Substitutions in a nanobody against a bacterial acyl carrier protein

The target is a bacterial acyl carrier protein: MNERNNLSNTSNAANDNVVLADLGTMIREVIGEEWAEDVPIEMETSFAKDLELESIEFVALAERLKEKFGKEVDFAGWLGSMELEQILQLRVGQLVEFIVRCNSASPTA

The starting nanobody, numbered sequentially like the target, is: DVQLQASGGGSVQAGGSLRLSCVASQNISRFIVVGWYRQVPGSQRERVALIHRDSAHYAGSVEGRFTISRDNAKNSIYLQMNNLKPEDSAVYYCRAIRRSSYWGQGTQVTVSS

Computed backbone of the complex, before any changes:
């Protein structure tokens, strides 16, 4: 019996793309430099390795996340639950998934 | 501190080809984006071709005619320009991006009809 080719067409995948686009905008605004416009921001993008974000930029990002998605997106608490090595390897996609999980637990309306 | 040295410009007739080269003073594999831009006097610098990871991206006006590549062993970025048109005349700049941006000095391309 051939399994059907089940593409990842879940509602989570669609939400991931919308959140990724919003994060891309926020990250470029937080960096605030012209070169950021020419850097693609994708699920695989590393905050430390690819973007080299610094502490002040993470703080600014946390503030923008709270403004956009509400207090339910506790970015600082989420980072605080990680080991340092995990934070240094953090990808944009992991933040996307975190935001989607927070929105599922506390739907906006 | 990264230096980029662009070369390979020149004059050709429409329909001709040129190959631009850009040699970096440091290992180009460390940059998240490398590419070529161009500028005519009085206009803003425009993107021509970029490499991000292993994917090439082109401006619509050059797609199918231009090919960007890089050679990490030679620390070099290339732009092969085929079927050149007068509107491709510009100063071409190479660029490398990692948490900041580095530009080559430019190389003039002139395409006569």

All structures and outcomes described here are computed predictions about the interface, not measurements.

The first mutant carries R53S, D54G and I97L in the nanobody. Its affinity is estimated to be far lower than that of the starting design, which remains the incumbent. Originally, R53 in CDR2 forms a salt bridge with target D50, I97 in CDR3 rests against target W35, and D54 has no stable contact. The mutant cannot be placed reliably on the target. Serine cannot supply the positive charge, a plausible cause, although the other substitutions may contribute.

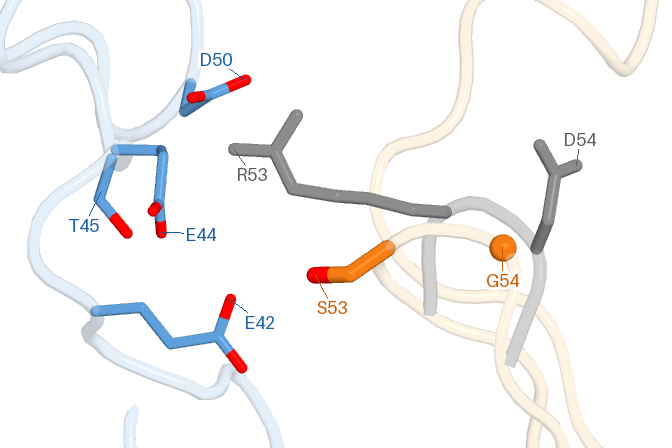
R53S and D54G overlaid on the earlier pose near target E42, E44, T45 and D50, with old side chains gray, new ones orange and target residues blue. Here and below, any dashes link polar atoms that lie close in one sampled model; the text follows the consensus of the predictions, so the two can differ.

For L50K with R99V, the predicted consequence is that binding worsens sharply, and neither is kept. L50 in CDR2 lies against target D38, while R99 in CDR3 touches target W35 and E52 and pairs with target E54 and E57. No dependable binding orientation emerges. A short, neutral valine could make neither salt bridge.

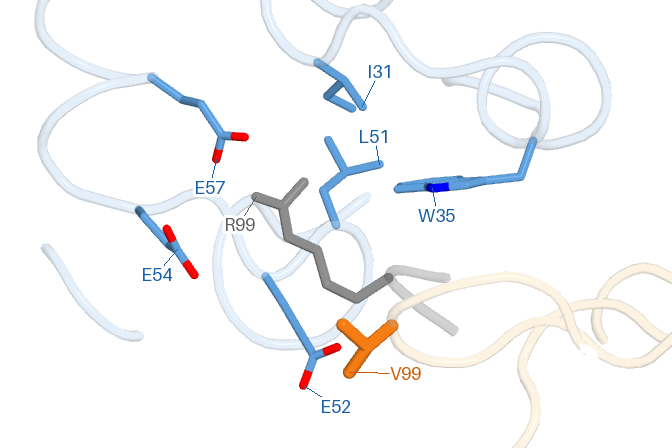
R99V overlaid on the earlier pose near target W35, E52, E54 and E57.

On the next prediction, H52I, R95K and I97N would make binding weaker, so the incumbent stands. They replace a CDR2 histidine touching target P40, a CDR3 arginine bridging to target E34 and D38, and the isoleucine on target W35. The mutant's placement is uncertain, but polar asparagine is probably a poor partner for the tryptophan ring.

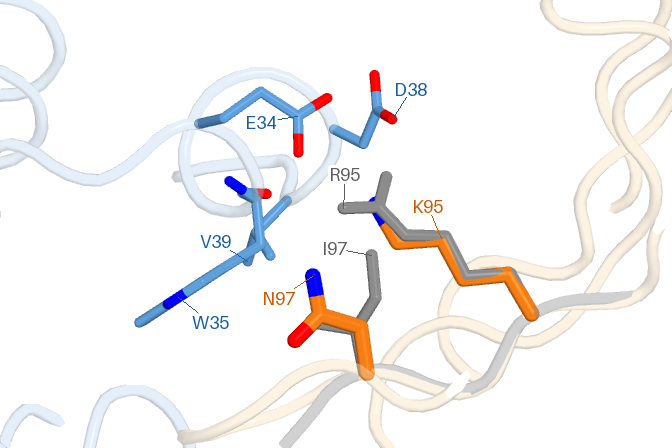
I97N and R95K overlaid on the earlier pose near target E34, W35, D38 and V39.

With I32P, S55R and R95H, affinity is estimated to be higher, and this mutant becomes the incumbent. In CDR2, S55 had no lasting contact, whereas the long, positive R55 forms salt bridges with target E42 and E44. In CDR1, P32 keeps isoleucine's contact with target D50 but leaves target V39. H95 gives up both of arginine's salt bridges and simply lies against target D38. Meanwhile, L50 gains target P40, and I97 gains target D38 and V39. The new charge pairs may outweigh those lost, though no substitution is tested alone.

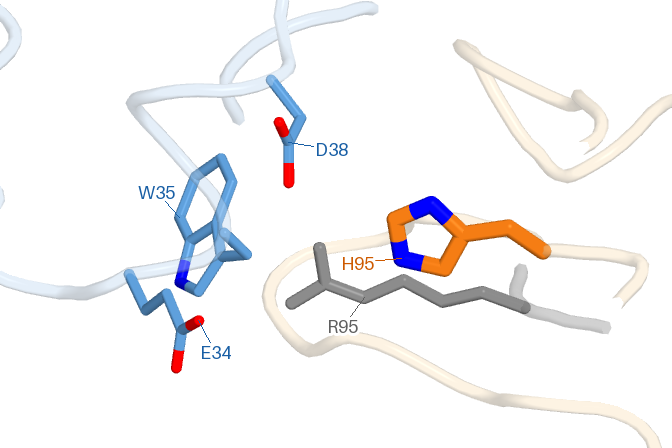
R95H beside target E34, W35 and D38.

The modelled consequence of R53Y, R55F and I97Q is much poorer binding, and all three are discarded. The incumbent's two arginines pair with target D50, E42 and E44, and I97 touches target W35, D38 and V39. The mutant finds no reliable position, consistent with neutral rings replacing charges opposite an acidic surface and a polar amide replacing a hydrophobic contact.

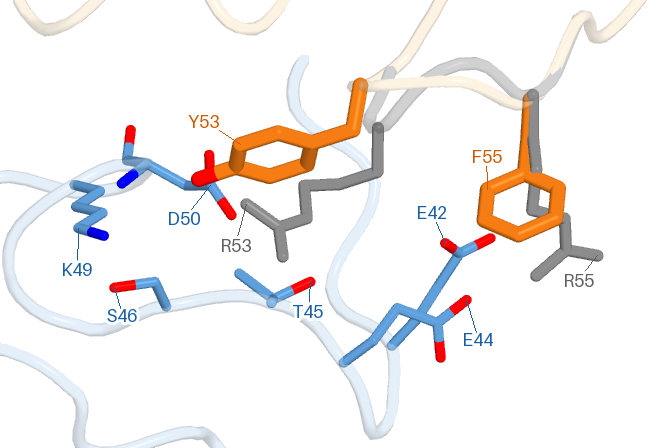
R53Y and R55F overlaid on the earlier pose near target E42, E44 and D50.

P32T and S100D would, by prediction, make binding far weaker, leaving the incumbent in place. P32 sits against target D50, and S100 in CDR3 only grazes target W35. With no trustworthy model of the complex, the cause is open. Threonine may loosen CDR1, or aspartate may be repelled by the acidic target.

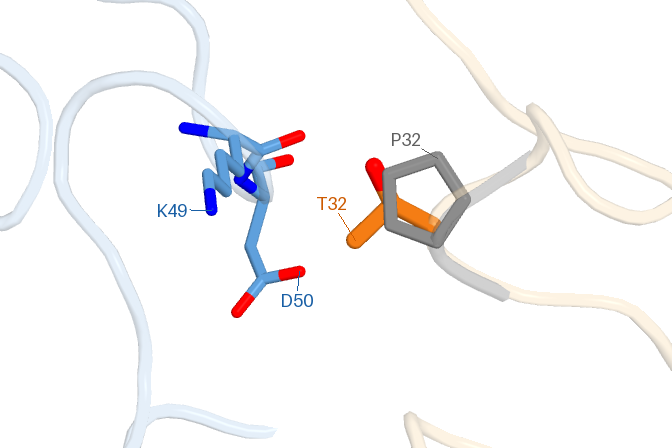
P32T overlaid on the earlier pose near target K49 and D50.

The mutant with V33F, H52S and H95R has an estimated affinity far above the incumbent's and replaces it. In CDR1, V33 reached only target V39, but the larger F33 spreads across target V39, P40, D50 and L51, a mostly hydrophobic patch that suits an aromatic ring. S52 retains target P40, drops histidine's contact with target T45, and may leave room for that ring. The restored R95 regains its salt bridge with target D38 and touches target W35. These gains appear to outweigh I97 leaving target D38 and R99 no longer resting on target W35.

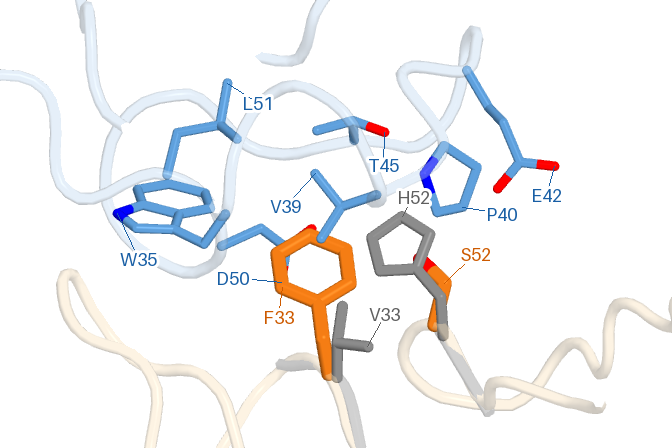
V33F and H52S near target V39, P40, T45, D50 and L51.

For F33A, R53S and S100G, computed binding worsens greatly, and the mutant is set aside. A33 holds none of the ring's contacts, and S53 offers target D50 a hydrogen bond in place of a salt bridge. Position 100 still only brushes target W35, so the first two losses are the likelier explanation.

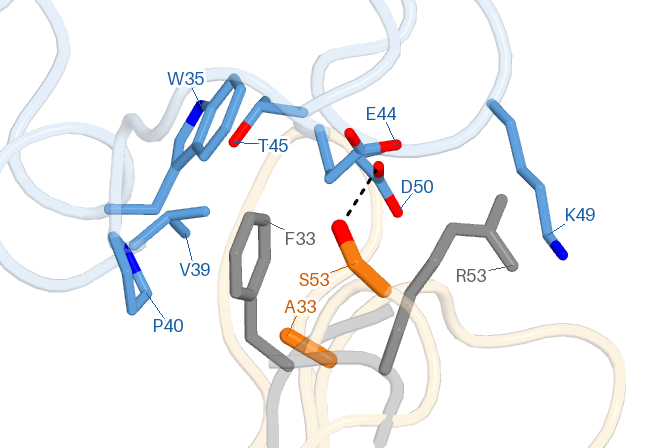
F33A and R53S near target V39, P40 and D50.

On prediction, S52G with I97Q would make binding much weaker, so neither is adopted. S52 touches target P40 and I97 touches target W35, but the mutant has no well-defined placement. As with the earlier amides at 97, a polar group may be unsuited to covering the tryptophan.

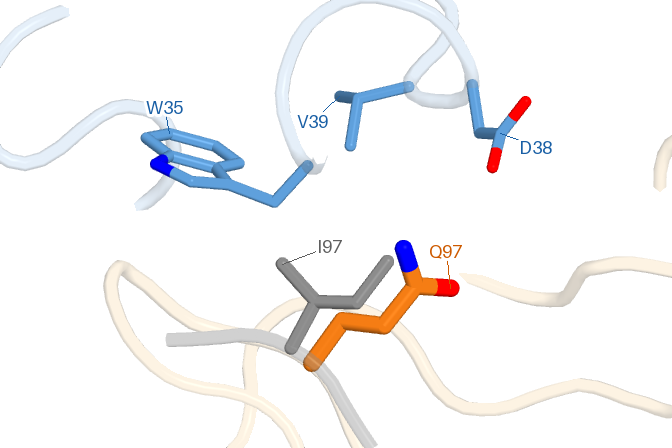
I97Q near target W35, D38 and V39.

The affinity of the S52G and R53M mutant is estimated to be lower than the incumbent's, and it too is dropped. G52 loses target P40, and M53, long but uncharged, loses target D50. F33 also slips from target L51, L50 from target P40, and R95 from target W35. Since S52G here still permits a modelled complex, I97Q may have been the more disruptive substitution in the previous mutant.

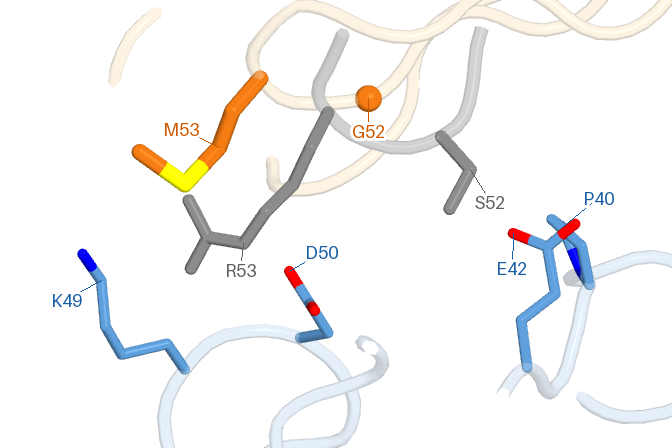
R53M and S52G near target P40, E42, K49 and D50.

The predicted consequence of A56L with S100G is that binding improves, giving a new incumbent. Position 56 in CDR2 makes no stable contact before or after, and position 100 remains at the fringe of target W35. Elsewhere, R55 settles against target E42, R95 shifts its packing from target W35 to D38, and R99 returns to target W35, while framework Y37 lets go of target D38. Direct contacts do not explain the gain, which may reflect adjusted loop shapes.

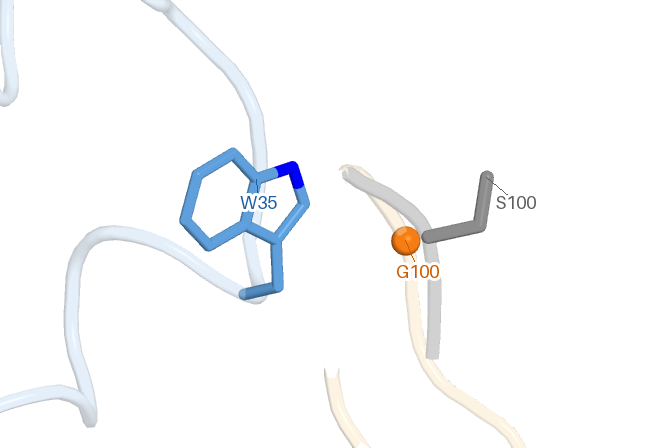
S100G beside target W35.

H57F and G100Q would, as modelled, make binding weaker, and the incumbent is retained. H57 in CDR2 touches target P40 and hydrogen bonds to target E42. F57 touches both but has no polar group to make the bond. Q100 hardly reaches target W35. Although R99 gains a backbone hydrogen bond to target W35, packing is lost between R55, R95 and I97 and target E42, D38 and V39, respectively. The missing histidine bond may be part of the cost.

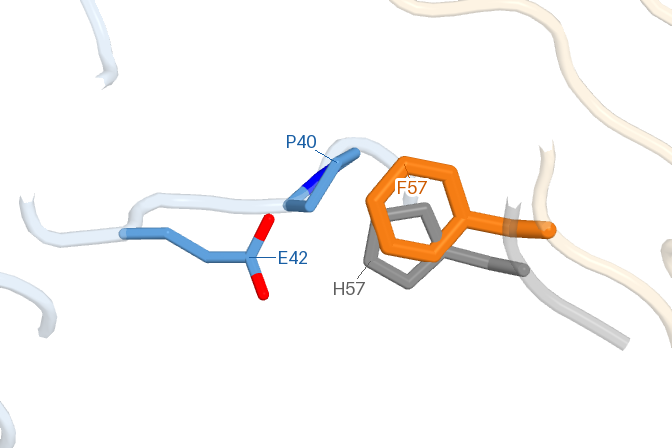
H57F beside target P40 and E42.

With R98K, R99L and S101A in CDR3, estimated affinity is far below the incumbent's, and the mutant is rejected. R98 pairs with target E52, R99 with target E54 and E57, and S101 merely skims target W35. No reliable complex results. Lysine preserves a charge, but leucine, like valine before it, cannot replace the salt bridges of R99.

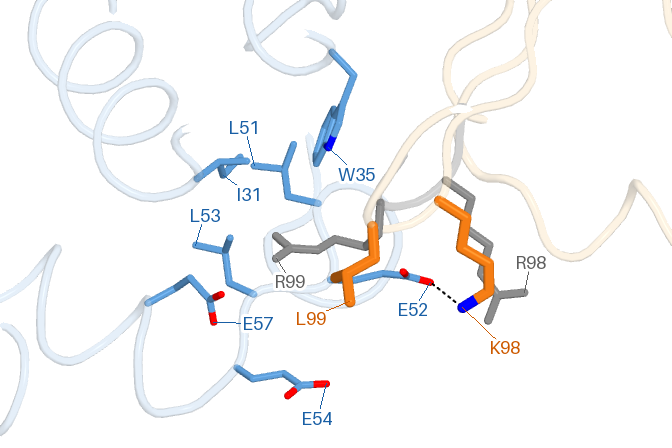
R99L and R98K near target W35, E52, E54 and E57.

For P32R with R53Y, predicted binding worsens considerably, and the incumbent stays. P32 rested on target D50 and R53 paired with it, yet both replacements scarcely reach it. R32 also grazes target K49, a like charge. F33 loses target L51, and R99 loses target E54. An arginine at 32 apparently does not stand in for one at 53.

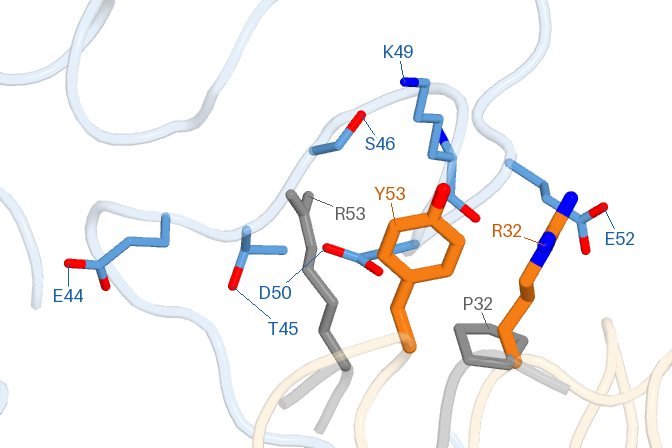
R53Y and P32R near target K49 and D50.

On prediction, L50Q, S52F and R53K would make binding far weaker, so they are not carried forward. K53 preserves the salt bridge with target D50, but Q50 largely gives up leucine's contact with target P40. F52, replacing a serine that by now only skirts the target, covers target V39, P40 and D50, while F33 loses target V39 and D50 and P32 loses target D50. The two rings seem to compete for one patch.

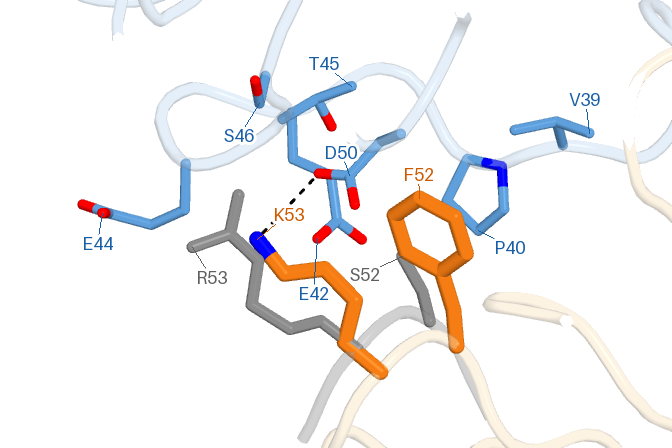
R53K and S52F near target V39, P40 and D50.

The affinity of the R55W, R98P and G100S mutant is estimated to be far lower, and the incumbent is unchanged. The arginines had paired with target E42 and E52, respectively, while G100 only brushed target W35. The mutant cannot be positioned with confidence. Both charges disappear, and proline may also distort CDR3.

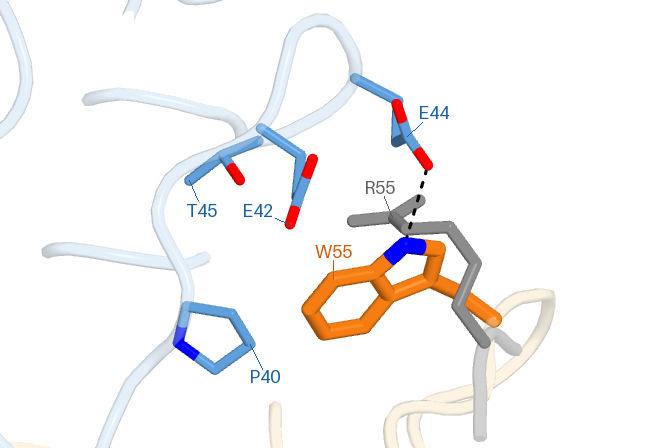
R55W near target P40, E42, E44 and T45.

The best design thus carries I32P, V33F, H52S, S55R, A56L and S100G, with R95 restored. It has a confidently modelled interface and is predicted to bind far better than the start.

Its sequence is: DVQLQASGGGSVQAGGSLRLSCVASQNISRFPFVGWYRQVPGSQRERVALISRDRLHYAGSVEGRFTISRDNAKNSIYLQMNNLKPEDSAVYYCRAIRRGSYWGQGTQVTVSS

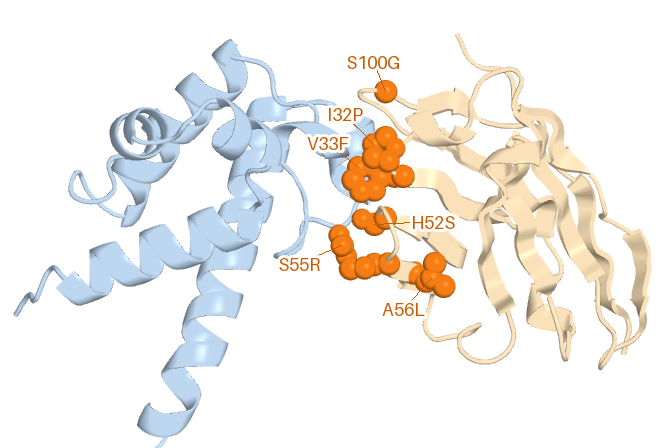
The final complex, with the target pale blue, the nanobody pale orange and side chains that differ from the start as orange spheres.

The predictions favor a binder that surrounds a hydrophobic center with positive charges, though every substitution was assessed in combination. The center uses an aromatic F33 on target V39, P40 and L51, L50 on target P40, and I97 on target W35 and V39. Around it, arginines meet the acids: R53 at target D50, R55 at target E42 and E44, R95 at target D38, R98 at target E52, and R99 at target E54 and E57. P32 rests on target D50, H57 hydrogen bonds to target E42, and framework R47 to the backbone of target D38. Small residues are favored at 52 and 100. The models argue against neutral replacements at 53, 55, 98 and 99, polar amides at 50 and 97, an acid at 100, and a second large ring beside F33.